# A nanobody against a Ref family nuclease

The target was a Ref family recombination enhancement nuclease from Spongiibacteraceae, possibly a single domain of it.

Target sequence: MTLVGRAPTREERLWMDRMVQVGCIVCRLYKKVYTPAEVHHLEGKVKPNAHLLTLPLCPCHHRLPGKAWVSRADGKKVFEAEFMPELDLLEITQALVEEMVLRGYLV

Starting nanobody, numbered sequentially rather than by an antibody scheme: QVQLVESGGGLVQPGGSLRLSCAASGSISDFLMIGWYRQAPGEQRESVASMLSSGIALYADSVKGRFTISRDNAKNTVALQMNSLKPEDTAVYYCHALAPVGGRARHYWGQGTQVTVSS

A model of the two together, with the target as the first chain:
Amino acid sequence: MTLVGRAPTREERLWMDRMVQVGCIVCRLYKKVYTPAEVHHLEGKVKPNAHLLTLPLCPCHHRLPGKAWVSRADGKKVFEAEFMPELDLLEITQALVEEMVLRGYLV
Amino acid sequence: QVQLVESGGGLVQPGGSLRLSCAASGSISDFLMIGWYRQAPGEQRESVASMLSSGIALYADSVKGRFTISRDNAKNTVALQMNSLKPEDTAVYYCHALAPVGGRARHYWGQGTQVTVSS
């Protein structure tokens, strides 16, 4: 049973809006291209910090079964074996967002 | 380990041009971002020009139209063409890269190259 979490705070909404602007982190790292992303919650939406534990993934790497390449919908273990641990992707995404904000790519 | 080495700095008169180059030990196509910061004496380091791995470039307002960032994948370098130089462009220019290494994003800095614009 999936429980509905609390609404995100202003800071959490800003973080998730930046996820959408960053684009798919897998496409950036592995294909070197920008692809529009949606928000993937690593630990569901119930935990107190759930909206900060998020990754930008395009539909193909997030919710659609992998046909040409691995998708998160194929399962966490398969996804992490193909790319890297989700927490490592989060750390990379956080660093990228920080630098993009600093340089003016993001508001 | 990524190493960045700048070159092309020097002394130039106002209105002149310089071309800075940054040679990288890793493939520049694998960087998340690469570009240039500068720091004048007594000031904070500021972003000048940057390029995402996708090729999208961004410039500080103070240099737009005068500076152009470009990359050369064959030479594995990033260059900053600086035209119409002004005394306020005087600074140490640093190459900077953000690169994924071992599941982490790491920041790499060159040693800096001095640009002096003076009559």

Every structure and binding effect described here was computed, and none was observed in an experiment.

## The end of CDR1

The first variant was Met33Asp, in CDR1 of the nanobody, where the methionine lay against the target's Glu99, Arg103 and Tyr105. The predicted effect was positive, and this variant became the parent, the design on which further mutations were made.

The aspartate formed a salt bridge with the target's Arg103, and the nanobody's Trp36 gained a backbone hydrogen bond to the same arginine. The new charge also sat close to the like charge of the target's Glu99. Perhaps a shorter side chain settled more comfortably beside the arginine, with the salt bridge offsetting that repulsion.

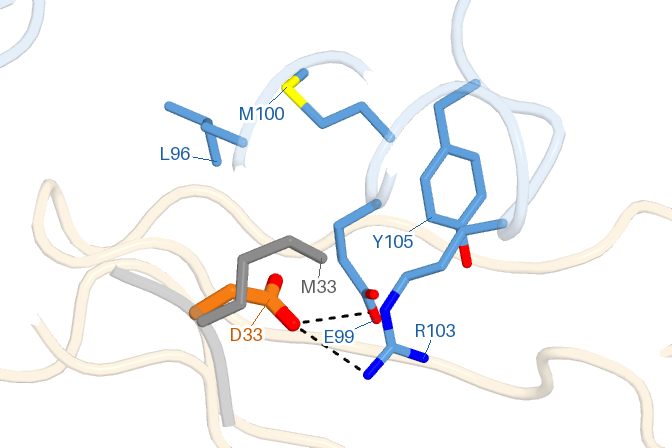
Met33Asp near the target's Glu99, Arg103 and Tyr105, with the old side chain in gray, the new one in orange and target residues in blue. Dashes in these pictures mark polar contacts in a single prediction; the discussion ignores those that don't recur across predictions.

Gly35Asp placed another carboxylate two positions along, where the glycine had only grazed the target's Arg103. This variant came out behind in the prediction, and the parent was kept.

Asp35 also paired with the target's Arg103 and sat near its Glu99, but the surroundings shifted. The nanobody's Asp33 picked up a salt bridge to the target's Arg28, and its Ser29 a backbone hydrogen bond to Lys32. Meanwhile, its Asp30 lost a salt bridge to that lysine and its Trp36 lost the bond to Arg103. A side chain at position 35 may have been hard to accommodate without disturbing existing contacts.

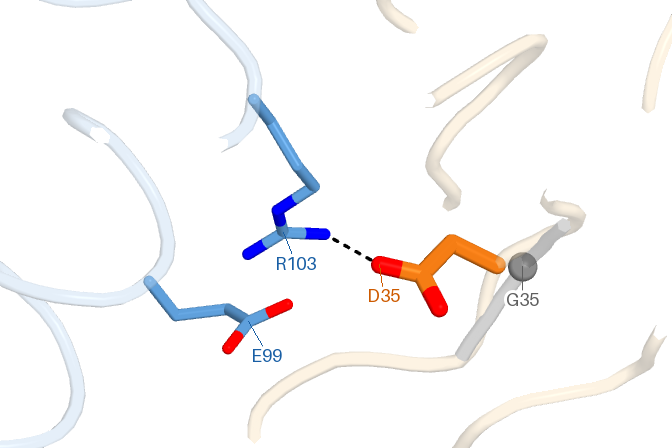
Gly35Asp beside the target's Glu99 and Arg103.

## CDR2 and CDR3 along the target helix

Ser50Met/Ser53Gly/Tyr59Phe changed CDR2. In the parent, Ser50 rested against the target's Arg103, Ser53 brushed its Arg28 and Lys32, and Tyr59 made no lasting contact. The calculation strongly disfavored the combination, and it was dropped.

Met50 reached the target's Arg103 and Tyr105, while Gly53 and Phe59 stayed at the fringe. The nanobody gained a contact from Leu32 to the target's Ile92 and a hydrogen bond from Tyr37 to Arg103, but lost the Asp33 salt bridge and the Trp36 backbone bond to that arginine. The bulkier methionine may have disturbed this polar cluster, although no single mutation could be blamed.

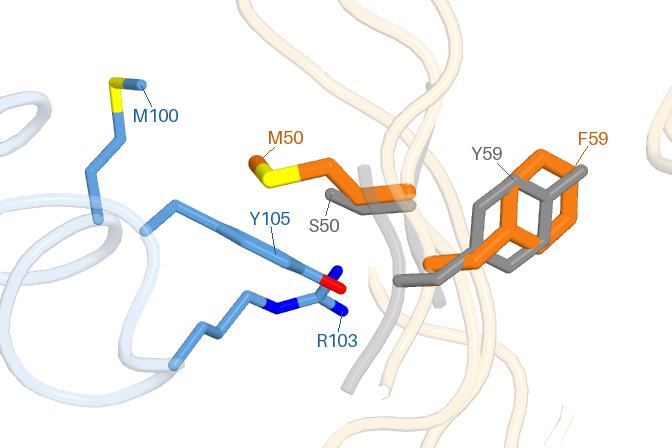
Ser50Met and Tyr59Phe with the target's Met100, Arg103 and Tyr105.

Gly35Gln/Ser53Val/Ala105Gly altered all three loops. Gly35 had been just within reach of the target's Arg103, Ser53 had skimmed Arg28 and Lys32, and Ala105 in CDR3 had leaned on the target's Ile92. By the model, this variant was much less likely to bind, so the parent stayed.

No reliable placement on the target emerged, leaving no new contacts to read. Crowding at position 35 and the loss of alanine's methyl group were both plausible costs, but they could not be separated from the change at position 53.

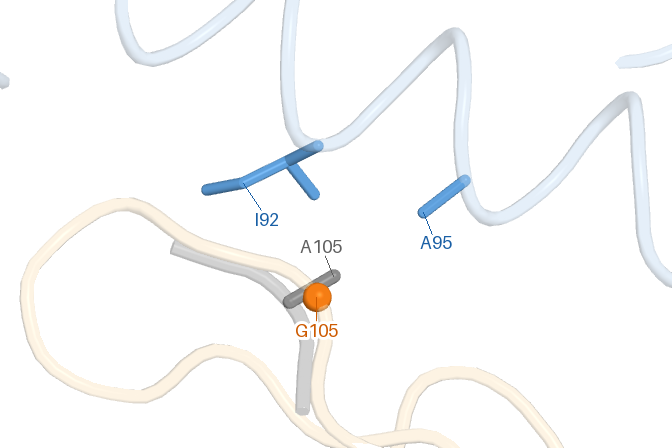
Ala105Gly next to the target's Ile92 and Ala95.

Leu98Lys changed a CDR3 leucine that lay across the target's Ala95, Leu96 and Glu99, on the face of a helix. The predicted effect was strongly negative, and the mutation was discarded.

The model could not settle on a bound arrangement. A lysine beside a glutamate can look attractive, but this spot was largely nonpolar. Replacing a branched hydrocarbon with a flexible, charged chain probably spoiled the fit and carried a cost for stripping water from the charge.

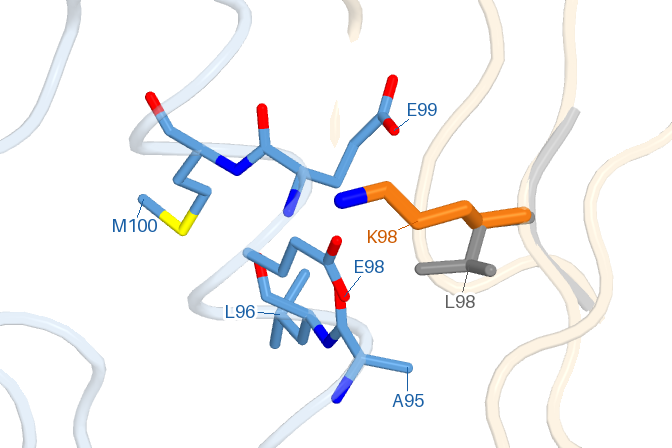
Leu98Lys laid onto the parent's pose, near the target's Ala95, Leu96, Glu98, Glu99 and Met100.

## Around the target's Lys32 and Ile92

Asp30Ala removed a CDR1 carboxylate that formed a salt bridge with the target's Lys32. The variant was disfavored by the calculation and was not carried forward.

Alanine kept only a faint contact with the lysine, and no other contacts changed. The lost charge pair was the likely cost in this parent, although the worth of such a pair can depend on how well the rest of an interface holds.

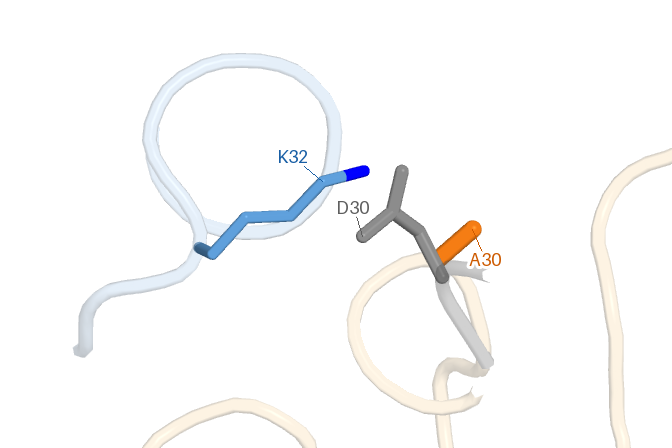
Asp30Ala facing the target's Lys32.

Gly35Ala/Ile56Tyr/Ala105Leu enlarged a residue in each loop. The parent's Gly35 made a glancing contact with the target's Arg103, its Ile56 had no consistent partner, and its Ala105 sat against Ile92. The variant came out far behind in the prediction, leaving the parent in place.

There was no trustworthy model of the complex. Leucine may have been too large for the space beside the target's Ile92, or even a methyl group too much at position 35, but these were guesses about mutations made together.

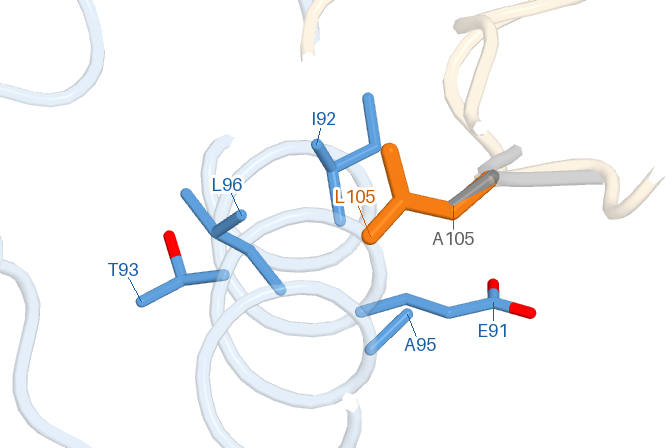
Ala105Leu laid onto the parent's pose, beside the target's Glu91, Ile92, Thr93, Ala95 and Leu96.

Asp30Trp put a large aromatic ring in place of the aspartate that paired with the target's Lys32. The model judged this variant much less likely to bind, and it was set aside.

An indole can stack against a lysine side chain, but this one hardly met it. The salt bridge was gone with nothing in return. That loss alone did not explain why tryptophan fared worse than alanine; its bulk may also have been awkward for the loop.

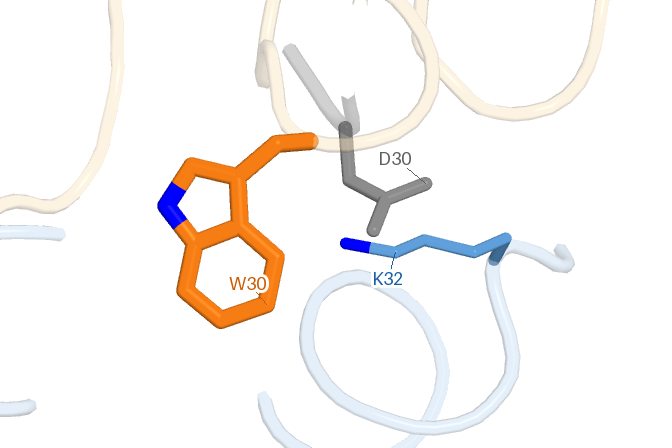
Asp30Trp and the target's Lys32.

## The helix ends and the target's Tyr105

His96Asn changed a residue at the base of CDR3, where the histidine touched the target's Glu99 and hydrogen-bonded to its Arg103. The calculation went strongly against this variant, and the parent was retained.

The nanobody could no longer be positioned with confidence. Asparagine can also make hydrogen bonds, but it is shorter and has no ring, so the size and shape of histidine probably mattered here.

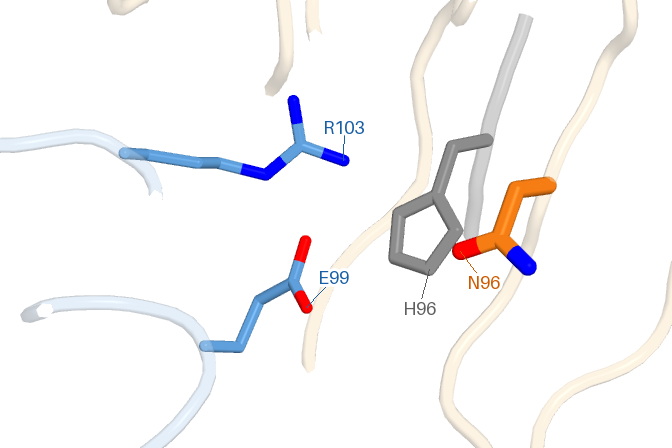
His96Asn by the target's Glu99 and Arg103.

Leu58Gly removed a CDR2 side chain that lay against the target's Tyr105, at a position that also made a backbone hydrogen bond to that tyrosine. The variant came out ahead in the prediction and became the new parent, carrying Met33Asp as well.

The backbone bond survived without the side chain. The nanobody's Asp33 now pressed against the target's Glu99, while its His96 lost the hydrogen bond to Arg103. These changes did not clearly explain the gain. Glycine may have given the backbone more room or freedom to meet the target's Tyr105.

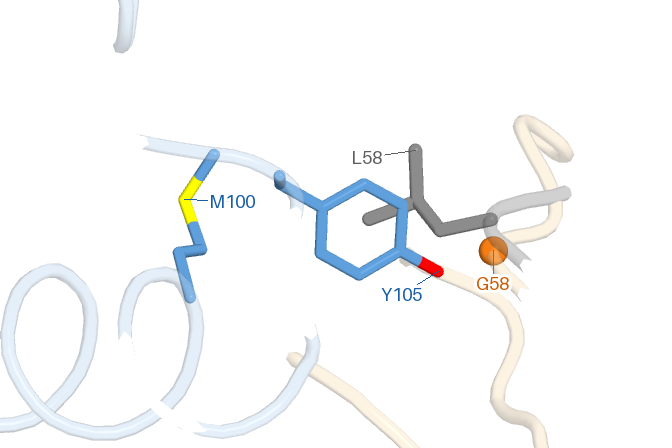
Leu58Gly with the target's Met100 and Tyr105.

Arg104Val replaced a CDR3 arginine that formed a salt bridge with the target's Glu91. The predicted effect was about neutral, and the parent kept its arginine.

Valine only skimmed the target's Glu91 and Ile92. The salt bridge apparently contributed little, as often happens when a flexible charge pair is exposed to water.

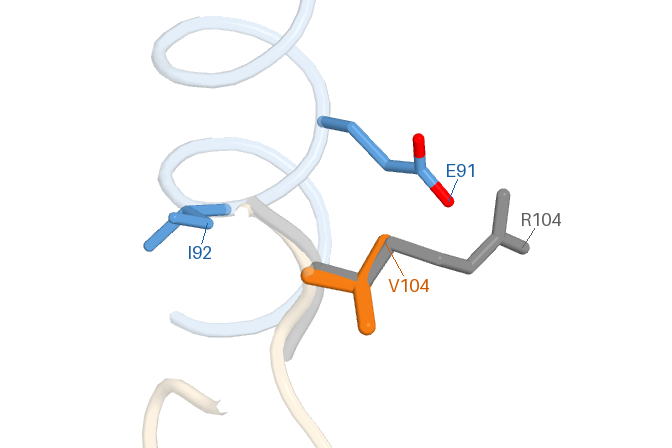
Arg104Val near the target's Glu91 and Ile92.

Asp33Leu exchanged the aspartate, which paired with the target's Arg103 and pressed against the like-charged Glu99, for a nonpolar residue. The variant came out level in the prediction, so Asp33 stayed.

Leucine rested against both target residues, and the nanobody's His96 regained its hydrogen bond to Arg103. Losing an attraction and a repulsion together may have roughly balanced out. A negative charge was therefore not essential here. Aspartate and leucine both branch early and are shorter than methionine, which suggested that shape mattered.

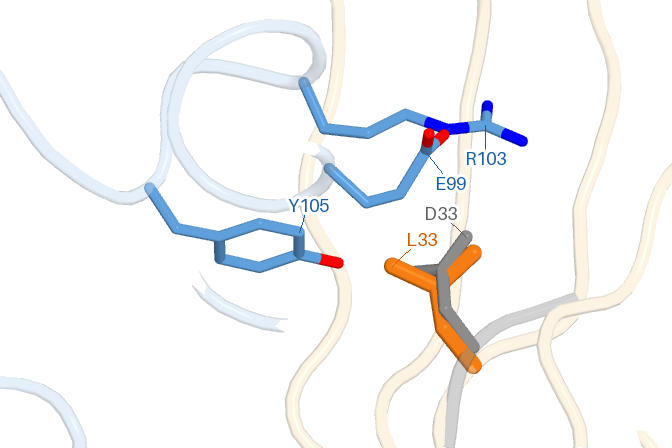
Asp33Leu among the target's Glu99, Arg103 and Tyr105.

## The loops at the rim

Asp30Glu/Gly35Asn/Ser53Ile combined changes in CDR1 and CDR2. Asp30 had touched the target's Lys32 and paired with its charge, Gly35 had grazed Arg103, and Ser53 had lightly contacted Arg28 and Lys32. The predicted effect was sharply negative, and none of the mutations was kept.

The calculation gave no dependable complex. Every variant with a side chain at position 35 had now fallen behind, as had every variant that changed Ser53. The case for Gly35 was firmer, because only that position of the two had been mutated alone.

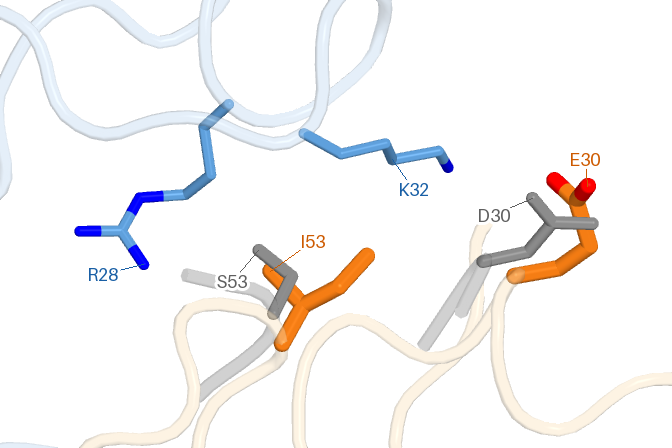
Asp30Glu and Ser53Ile with the target's Arg28 and Lys32.

Leu52Val shortened a CDR2 side chain that lay against the target's Met100 and Tyr105. By the model, binding became far less likely, and the parent stood.

Valine still touched the tyrosine but no longer reached the methionine. A new hydrogen bond from the nanobody's His96 to the target's Glu99 did not make up for it. Leucine's extra length probably let it fill the nonpolar space between the two target side chains.

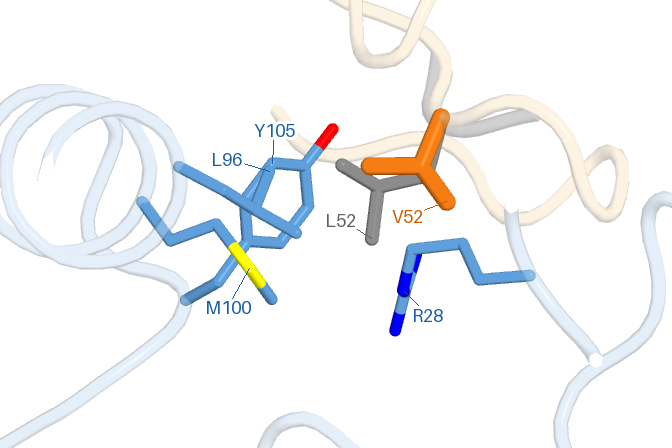
Leu52Val near the target's Arg28, Leu96, Met100 and Tyr105.

Asp30Ala was then made in the parent carrying Gly58, where the aspartate again formed a salt bridge with the target's Lys32. The calculation neither favored nor disfavored it, and Asp30 was retained.

As before, alanine scarcely reached the lysine, so the contacts did not explain the different outcome. The salt bridge may have mattered less once Leu58Gly was present, a reminder that a result in one parent need not hold in another.

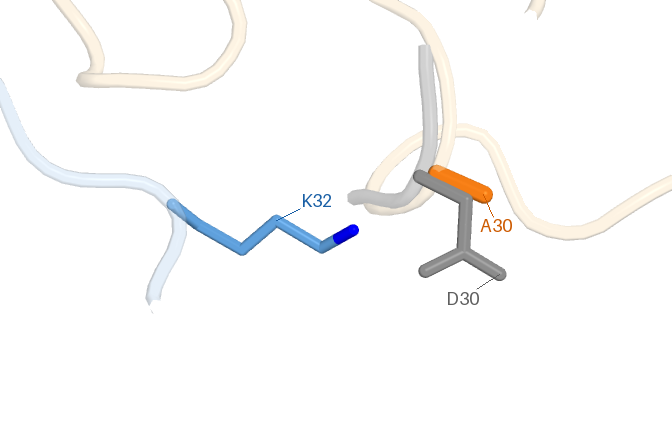
Asp30Ala in the Gly58 parent, opposite the target's Lys32.

Ala57Ile enlarged a CDR2 residue that had only a marginal contact with the target's Tyr105. The prediction was essentially unchanged, and the mutation was not adopted.

Isoleucine remained just as marginal, although the neighboring Ile56 of the nanobody came to rest against the tyrosine. The added bulk probably pointed mostly away from the target.

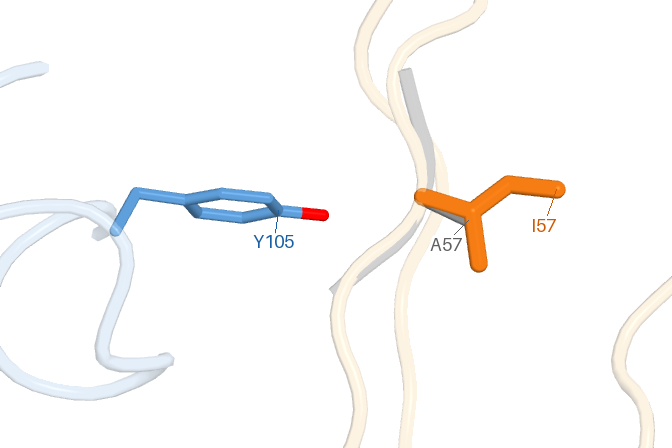
Ala57Ile beside the target's Tyr105.

Ile56Ser/Ala99Ile/Pro100Val changed CDR2 and CDR3. Ile56 had brushed the target's Tyr105, the nanobody's Ala99 had no stable contact, and Pro100 had sat against the target's Leu29. This variant was favored by the calculation and replaced the parent.

Val100 touched both Leu29 and Ile92 on the target, while Ser56 stayed peripheral and Ile99 found no steady partner. The nanobody's Ser29 gained a backbone hydrogen bond to the target's Lys32, and its Leu98 lost contact with Leu96. Broader nonpolar coverage by valine was a plausible explanation, but no variant isolated it.

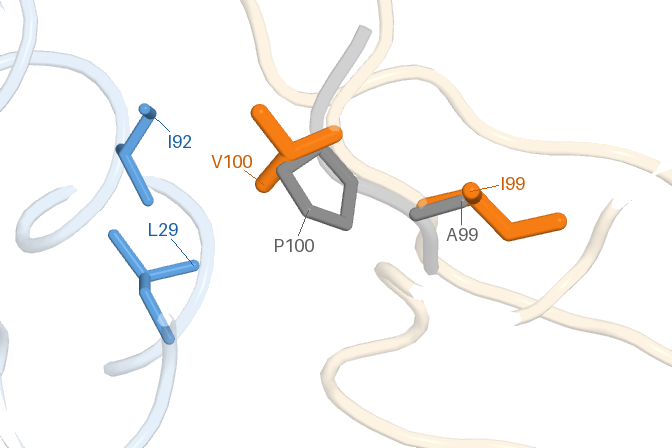
Pro100Val and Ala99Ile with the target's Leu29 and Ile92.

## The interface as a whole

The best design overall carried Met33Asp/Ile56Ser/Leu58Gly/Ala99Ile/Pro100Val. It came out far ahead of the starting nanobody in the prediction, with a confidently modelled interface.

Final sequence: QVQLVESGGGLVQPGGSLRLSCAASGSISDFLDIGWYRQAPGEQRESVASMLSSGSAGYADSVKGRFTISRDNAKNTVALQMNSLKPEDTAVYYCHALIVVGGRARHYWGQGTQVTVSS

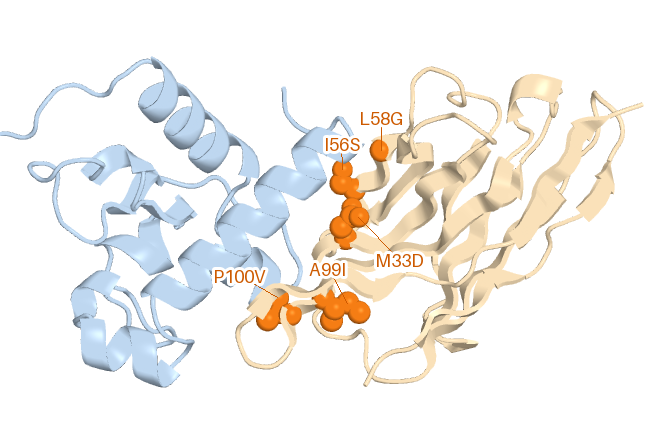
The whole final complex, with the target in pale blue, the nanobody in pale orange and the side chains that differ from the start as orange spheres.

The predictions favored a binder that surrounded the target's Glu99 and Arg103 with closely fitting, mostly polar groups. The nanobody's Tyr37 hydrogen-bonded to the glutamate, while its Ser47 and backbone bonds from Trp36 and Ala49 held the arginine, so the framework took part alongside the loops. Here the model preferred histidine at position 96, glycine at 35, and aspartate or leucine at 33.

At the target's Tyr105, the preferred arrangement had hydrogen bonds from the nanobody's Ser50 and the backbone of Gly58, with Leu52 long enough to reach the target's Met100 as well. The nonpolar stretch formed by the target's Leu29, Ile92, Ala95 and Leu96 was covered by uncharged, aliphatic side chains: the nanobody's Leu32, Leu98, Val100 and Ala105. Salt bridges at the rim counted for less, with the one to the target's Glu91 appearing dispensable and the one to its Lys32 depending on the parent.

For this target, the predictions favor keeping that close fit and avoiding a side chain at nanobody position 35, a lysine at 98, a large ring at 30, or shorter replacements for Leu52 and His96.